Side-chain replacements in a nanobody directed at a bacterial four-helix bundle

A helical surface that mixes charged and aliphatic side chains asks a binder to cover hydrocarbon without leaving neighbouring charges stripped of water and unpaired. The site considered here, on a four-helix bundle protein from the bacterial candidate phyla, is of this kind: glutamates, lysine and arginines lie among leucines and isoleucine. All structures and binding effects described here are computed predictions, not measurements.

Target sequence: MPIKSFRDLEVYNESLELAIEVDKLLRTFPKDEKFLLIDQMKRASRGIAPLIAEGYAKRESIKEFQKFVRDALAEANEMLTHLELAIRFKYVKDQETGTGLIEGYDRLGKKLTNLKDHWQNFK

Starting nanobody (VHH) sequence: QVQLQESGGGLVQAGGSLRLSCTTSGFTSSIYTISWFRQAPGEEREFVGAIRARIGVTYYADSVKGRFTISRDNAKNTFYLQMNSLKTEDTAVYYCAATVDPYVDGFRPEDFDYWGQGTQVTVSS

Numbering is sequential along each chain and follows no antibody scheme. At the start, the binder's CDR2 residues Arg52, Arg54, Ile55 and Tyr59, with Tyr32 of CDR1, meet an acidic stretch running from target Glu10 to Glu21, while Asp105 of CDR3 pairs with target Lys24. Each step applies script-chosen replacements to the baseline, meaning the best design so far, and is judged against it.

Step 1 changes serine 29 to aspartate in CDR1. By the model's reckoning, the variant binds about as well as the baseline. Neither side chain makes a lasting contact with the target, so the added charge probably stays in solvent. Serine is retained.

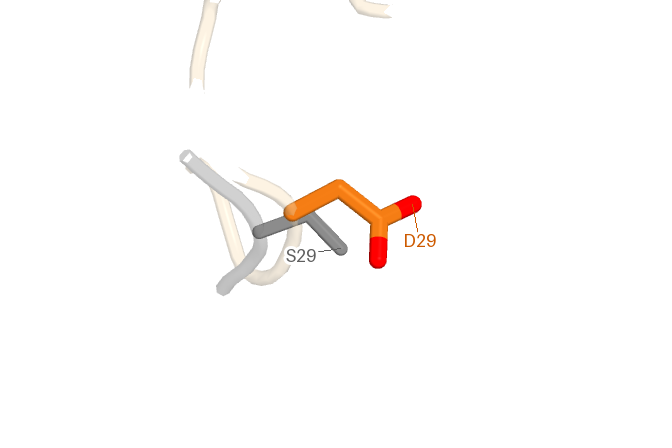
Serine 29 to aspartate, with the old side chain gray and the new one orange; target residues, blue in the close-ups, are here too distant to be drawn. Each close-up shows one of several predicted models, with close polar atoms joined by dashes; the text follows the consensus of the predictions, so the two can differ.

Step 2 changes arginine 52 to asparagine and glycine 56 to aspartate in CDR2. For this binder, the pair is predicted to hinder binding severely. Arg52 lies against target Glu21 and forms a salt bridge with it, despite the nearby positive charge of target Lys24, while Gly56 grazes target Arg107. The variant cannot be placed reliably on the target. Either the lost charge pair or the loss of glycine's backbone freedom could be responsible, and neither replacement is kept.

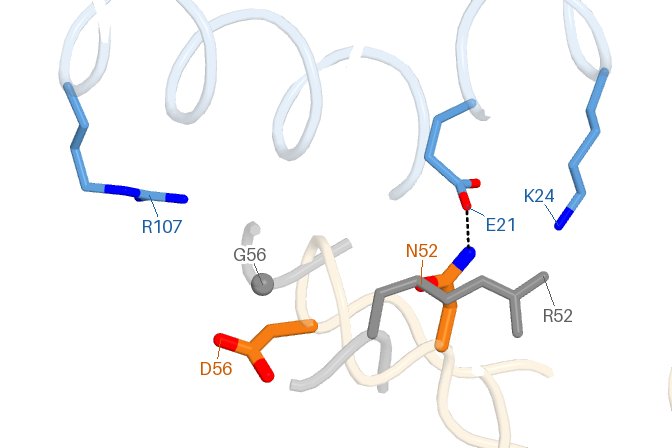
Arginine 52 to asparagine and glycine 56 to aspartate, with target Glu21, Lys24 and Arg107.

Step 3, arginine 54 to lysine with isoleucine 55 to leucine, yields a binder expected to grip the target far less firmly. Arg54 rests along target Asn13, Glu14 and Glu17, forming salt bridges to Glu10 and Glu17. Ile55 covers target Leu18 and the surrounding glutamates, and its backbone hydrogen-bonds to target Arg107. Although charge and hydrophobicity are conserved, no dependable complex emerges, which suggests that shape matters at one or both positions. The baseline stands.

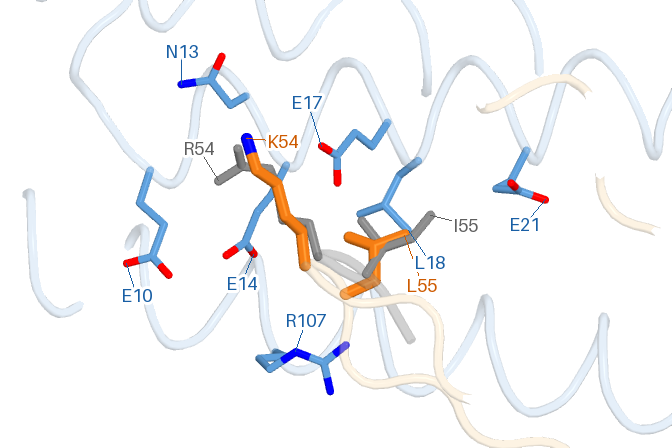
Arginine 54 to lysine and isoleucine 55 to leucine, with target residues including Glu10, Glu14, Glu17 and Leu18.

Step 4 combines arginine 54 to glutamine with isoleucine 55 to leucine. In this variant, interaction with the target is predicted to be strongly disfavoured, and the baseline is kept. Glutamine cannot reproduce arginine's salt bridges, and the binding geometry is again uncertain. Since this step shares Leu55 with the previous one, the shifted branch point of that side chain could explain both results.

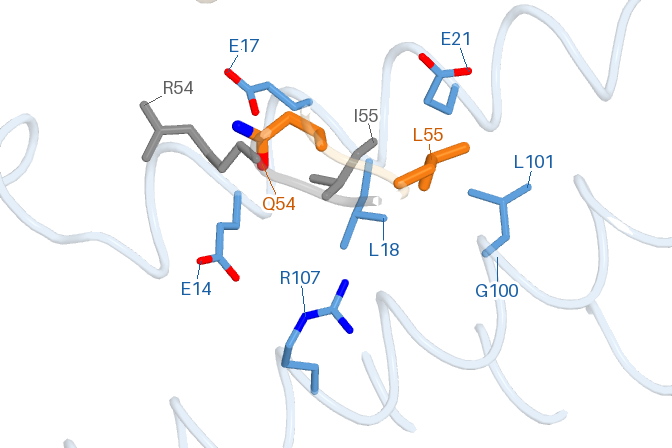
Arginine 54 to glutamine and isoleucine 55 to leucine, with target residues including Glu17, Leu18, Glu21 and Arg107.

Step 5 changes tyrosine 32 to asparagine and aspartate 105 to glutamate. Computed binding afterwards is essentially unchanged. Tyr32 leans on target Glu17 and hydrogen-bonds to Glu21 and Lys24, whereas Asn32 only brushes Glu17. Glu105 stays against target Lys24 but takes Arg27 as its salt-bridge partner instead. Either the tyrosine contacts contribute little or the new pairing offsets their loss. The pair is not adopted.

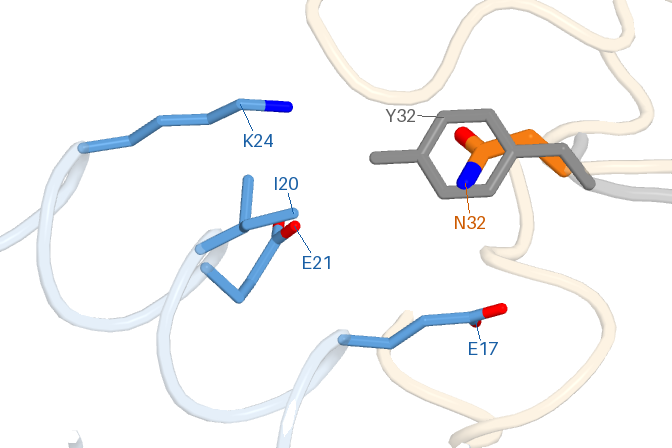
Tyrosine 32 to asparagine, with target Glu17, Ile20, Glu21 and Lys24.

Step 6 changes valine 57 to leucine in CDR2. The prediction reads as a probable gain in affinity. Val57 touches target Leu101, while the longer leucine reaches Glu21 and Gly100, and binder Pro102 also settles against target Ile20. Glycine leaves room on a helix surface, which leucine plausibly fills better than valine. This variant becomes the baseline.

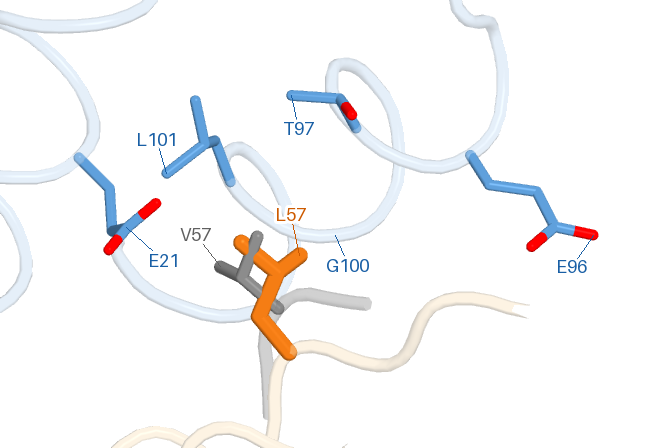
Valine 57 to leucine, with target Glu21, Glu96, Thr97, Gly100 and Leu101.

Step 7 returns leucine 57 to valine and changes tyrosine 103 to glutamate in CDR3. As modelled, the variant is a weaker binder than the baseline. Val57 falls back to target Leu101, and Glu103 gives up tyrosine's contact with target Ile20. Binder Pro102 loses its hold on target Ile20 and Lys24, although Tyr32 regains a hydrogen bond to that lysine. Undoing step 6 may alone explain the decline, so the cost of the glutamate is unclear. Both replacements are discarded.

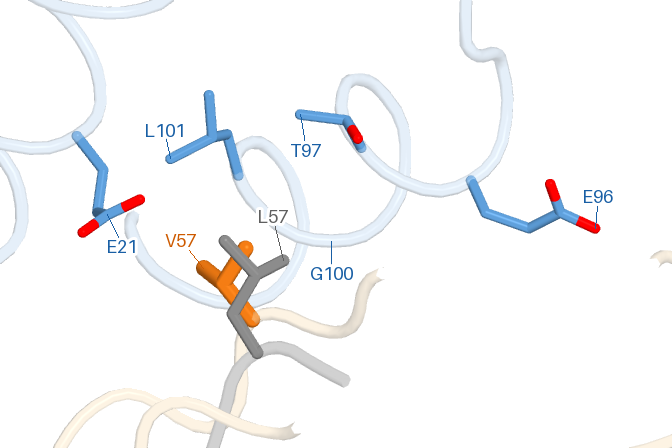
Leucine 57 to valine, with target Glu21, Glu96, Thr97, Gly100 and Leu101.

Step 8 changes tyrosine 32 to tryptophan and arginine 54 to asparagine. Together they are expected to hinder binding greatly, and neither is kept. Both original residues lie against target Glu17, and the variant has no trustworthy bound arrangement. A short, neutral asparagine would forfeit the salt bridge to that glutamate, but the bulkier ring at position 32 may also contribute.

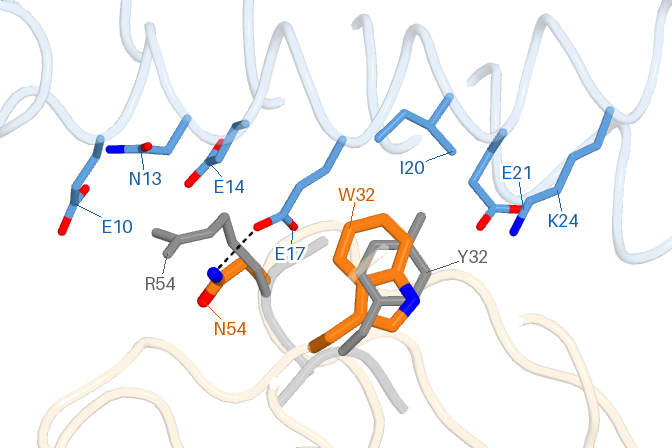
Tyrosine 32 to tryptophan and arginine 54 to asparagine, with target residues including Asn13, Glu14, Glu17 and Glu21.

Step 9, leucine 57 to tryptophan, yields a binder predicted to hold the target much less firmly. Leucine's fit against target Glu21 and Gly100 gives way to an ill-defined complex. Because this replacement is made alone, the effect belongs to position 57, where the indole is probably too large for the space between the target's helices. Leucine stays.

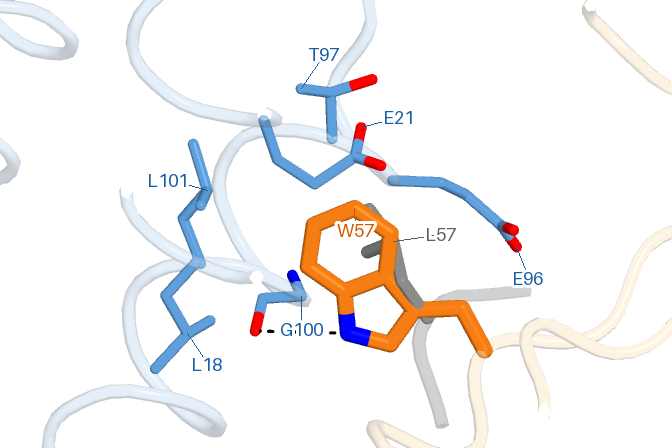
Leucine 57 to tryptophan, with target residues including Leu18, Glu21, Gly100 and Leu101.

Step 10 changes isoleucine 55 to tyrosine. With this replacement, the modelled interaction is heavily disfavoured. Ile55 nestles against target Glu17, Leu18 and Glu21, with its backbone bonded to Arg107, whereas the tyrosine variant finds no convincing position. A long aromatic side chain may keep the loop from approaching closely enough for these contacts. Isoleucine is retained.

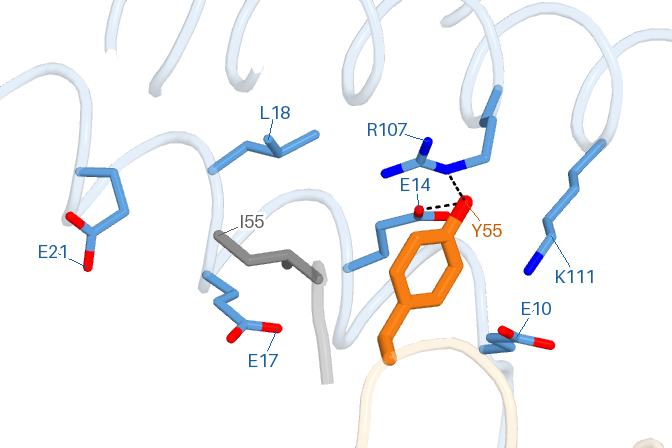
Isoleucine 55 to tyrosine, with target residues including Glu17, Leu18, Glu21 and Arg107.

Step 11 changes alanine 53 to valine and arginine 54 to isoleucine. Predicted binding afterwards is sharply reduced, leaving the baseline in place. Ala53 has no persistent target contact, but Arg54 pairs with target Glu17. The variant's placement is unresolved, perhaps because that pairing is gone or because added β-branched residues strain CDR2.

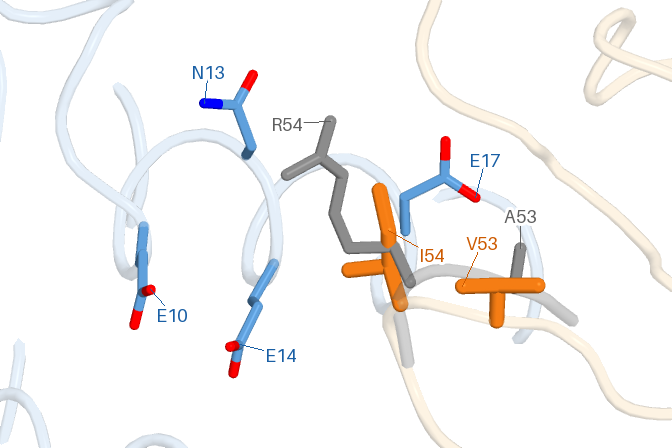
Alanine 53 to valine and arginine 54 to isoleucine, with target Glu10, Asn13, Glu14 and Glu17.

Step 12 changes tyrosine 32 to arginine and isoleucine 55 to glutamine. The calculation points to a large loss in affinity. Arginine might seem suited to target Glu17 and Glu21, which Tyr32 contacts, yet no reliable complex forms. A polar amide over target Leu18 is a plausible cause, consistent with the sensitivity of position 55, though the two effects cannot be separated. Neither replacement is carried forward.

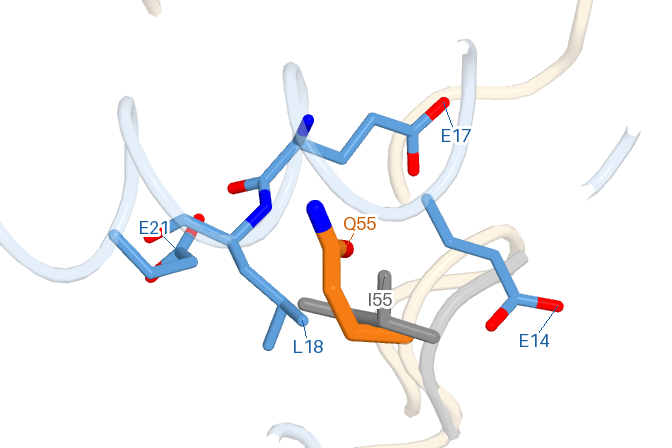
Isoleucine 55 to glutamine, with the variant laid onto the earlier design's pose beside target Glu14, Glu17, Leu18 and Glu21.

Step 13 changes tyrosine 103 to methionine and aspartate 111 to glutamate, both in CDR3. By the model's estimate, the variant is a far stronger binder, and it becomes the baseline. Tyr103 rests on target Ile20, whereas Met103 only skims Ile20 and Lys24, and position 111 has no stable contact in either form. Elsewhere, binder Leu57 gains contact with target Leu101, and target Lys24 exchanges its salt bridge with binder Asp105 for a hydrogen bond to the Val104 backbone. The loop may seat itself better, but the contacts do not clearly explain so large a gain, and neither replacement can be credited alone.

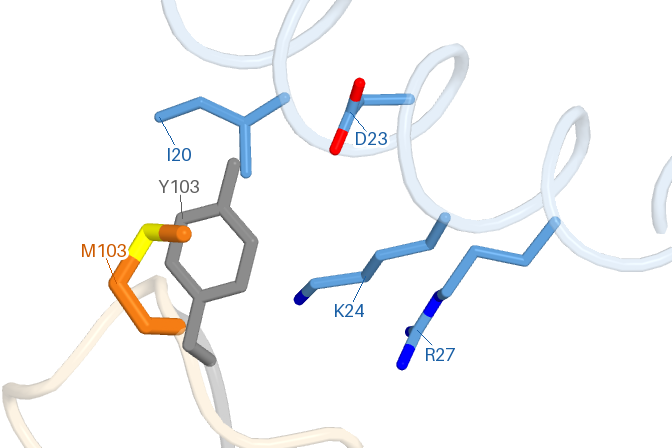
Tyrosine 103 to methionine, with target Ile20, Asp23, Lys24 and Arg27.

Step 14 changes arginine 54 to leucine and valine 104 to glutamine. For this binder, the combination is predicted to hinder binding, and it is dropped. Leu54 still lies along target Asn13, Glu14 and Glu17 but cannot form the salt bridge, while Gln104 preserves the backbone hydrogen bond to target Lys24. The missing charge is the likelier cause, although in this background the modelled complex holds together without Arg54.

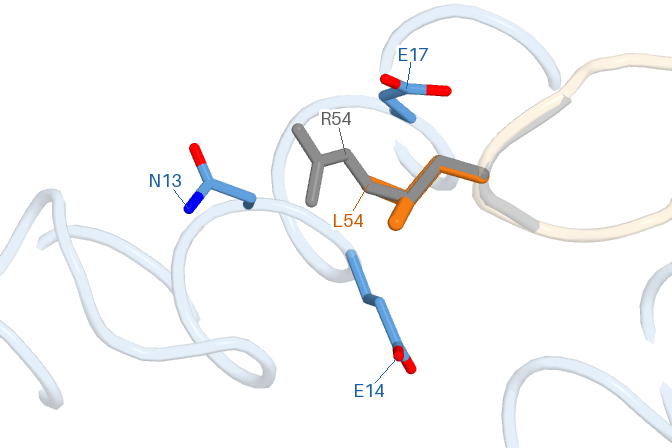
Arginine 54 to leucine, with target Asn13, Glu14 and Glu17.

Step 15, tyrosine 32 to tryptophan with proline 102 to glutamate, gives a binder whose computed grip is far weaker. Trp32 extends to target Ile20 but lacks tyrosine's hydrogen bond to Glu21. Glu102 keeps proline's contacts with target Ile20 and Lys24, yet brings a negative charge close to Glu17. Binder Leu57 also parts from target Leu101, and framework Lys65 from target Asp94. Charge repulsion may account for part of the loss. The baseline is unchanged.

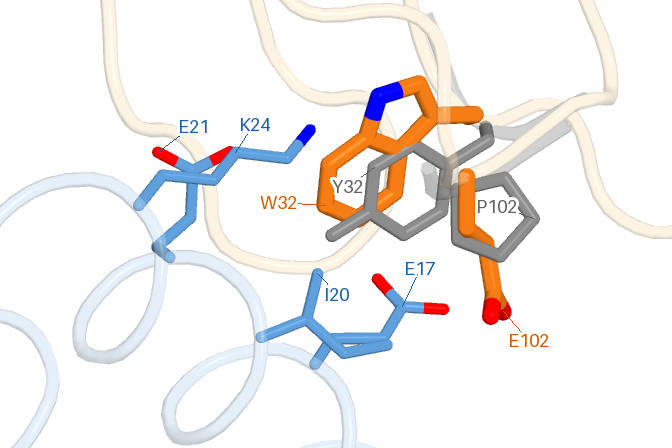
Tyrosine 32 to tryptophan and proline 102 to glutamate, with target Glu17, Ile20, Glu21 and Lys24.

Step 16 changes arginine 52 to tyrosine. Interaction with the target is expected to be strongly disfavoured in this variant. Tyrosine removes the like charge near target Lys24 but also the salt bridge to Glu21, and no well-defined complex remains. As in step 2, the pairing appears to be worth more than relief from the repulsion. Arginine is kept.

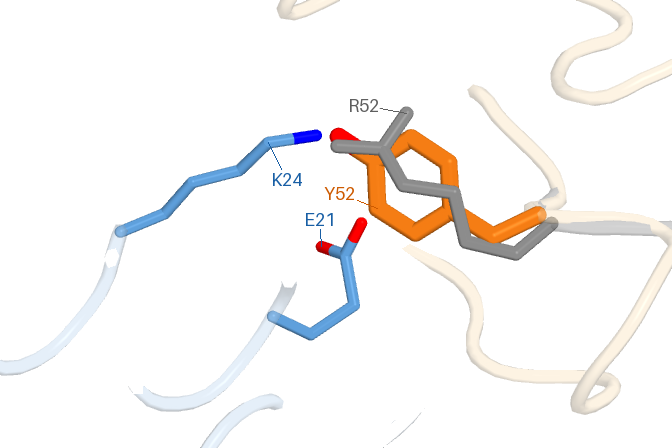
Arginine 52 to tyrosine, with the variant superimposed on the earlier design's pose beside target Glu21 and Lys24.

Step 17 changes tyrosine 32 to phenylalanine and leucine 57 to aspartate. Modelled binding afterwards is greatly reduced, and neither replacement is retained. Phenylalanine lacks the hydroxyl for hydrogen bonding to target Glu21, and aspartate would put a carboxylate where leucine meets target Glu21, Thr97, Gly100 and Leu101. With no credible bound structure the cause is uncertain, but the tolerance of Asn32 in step 5 points towards the aspartate.

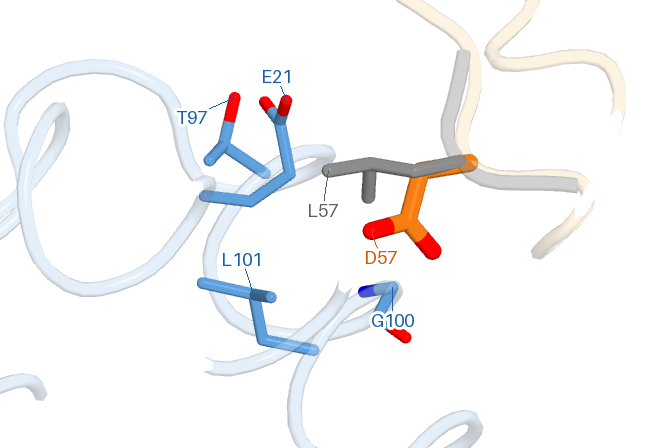
Leucine 57 to aspartate, with the variant laid onto the earlier design's pose beside target Glu21, Thr97, Gly100 and Leu101.

The best design overall is that of step 13, which carries valine 57 to leucine, tyrosine 103 to methionine and aspartate 111 to glutamate. It is predicted to bind far better than the starting nanobody, through a confidently modelled interface.

Final sequence: QVQLQESGGGLVQAGGSLRLSCTTSGFTSSIYTISWFRQAPGEEREFVGAIRARIGLTYYADSVKGRFTISRDNAKNTFYLQMNSLKTEDTAVYYCAATVDPMVDGFRPEEFDYWGQGTQVTVSS

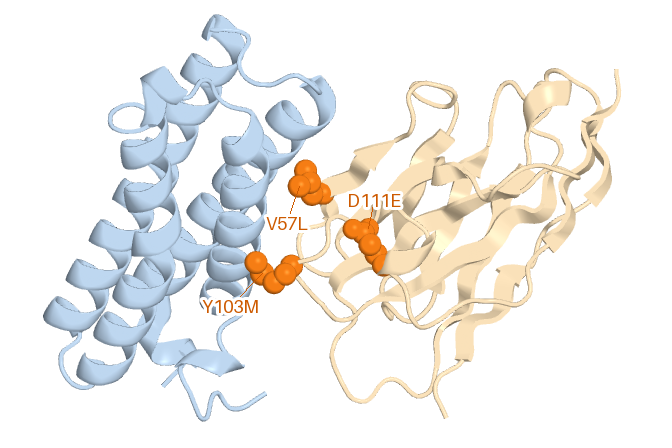
The whole final complex, with the target pale blue, the binder pale orange and the side chains that differ from the start as orange spheres.

Against this target, the predictions favour an interface carried by CDR2. They favour arginine at binder position 52, paired with target Glu21, and arginine at 54, paired with target Glu17, although position 54 is never varied alone. Beside these they favour moderately sized aliphatic side chains: isoleucine at 55 over target Leu18, and leucine at 57 against target Gly100 and Leu101. Binder Tyr32 and Tyr59 add hydrogen bonds to target Glu21, and framework Tyr60 and Lys65 meet target Glu96 and Asp94. Of these supporting residues only Tyr32 is varied, and it may be dispensable.

In CDR3, the favoured arrangement has Pro102 against target Ile20, the backbone at 102 and 104 bonded to target Lys24, and Asp105 paired with target Arg27, with Met103 and Glu111 adopted together. The predictions argue most directly against large aromatic residues at 52, 55 and 57. On the less certain evidence of paired replacements, they also discourage removing the charge at 54, putting leucine or glutamine at 55, and placing acidic side chains at 57 or 102, close to the target's glutamates.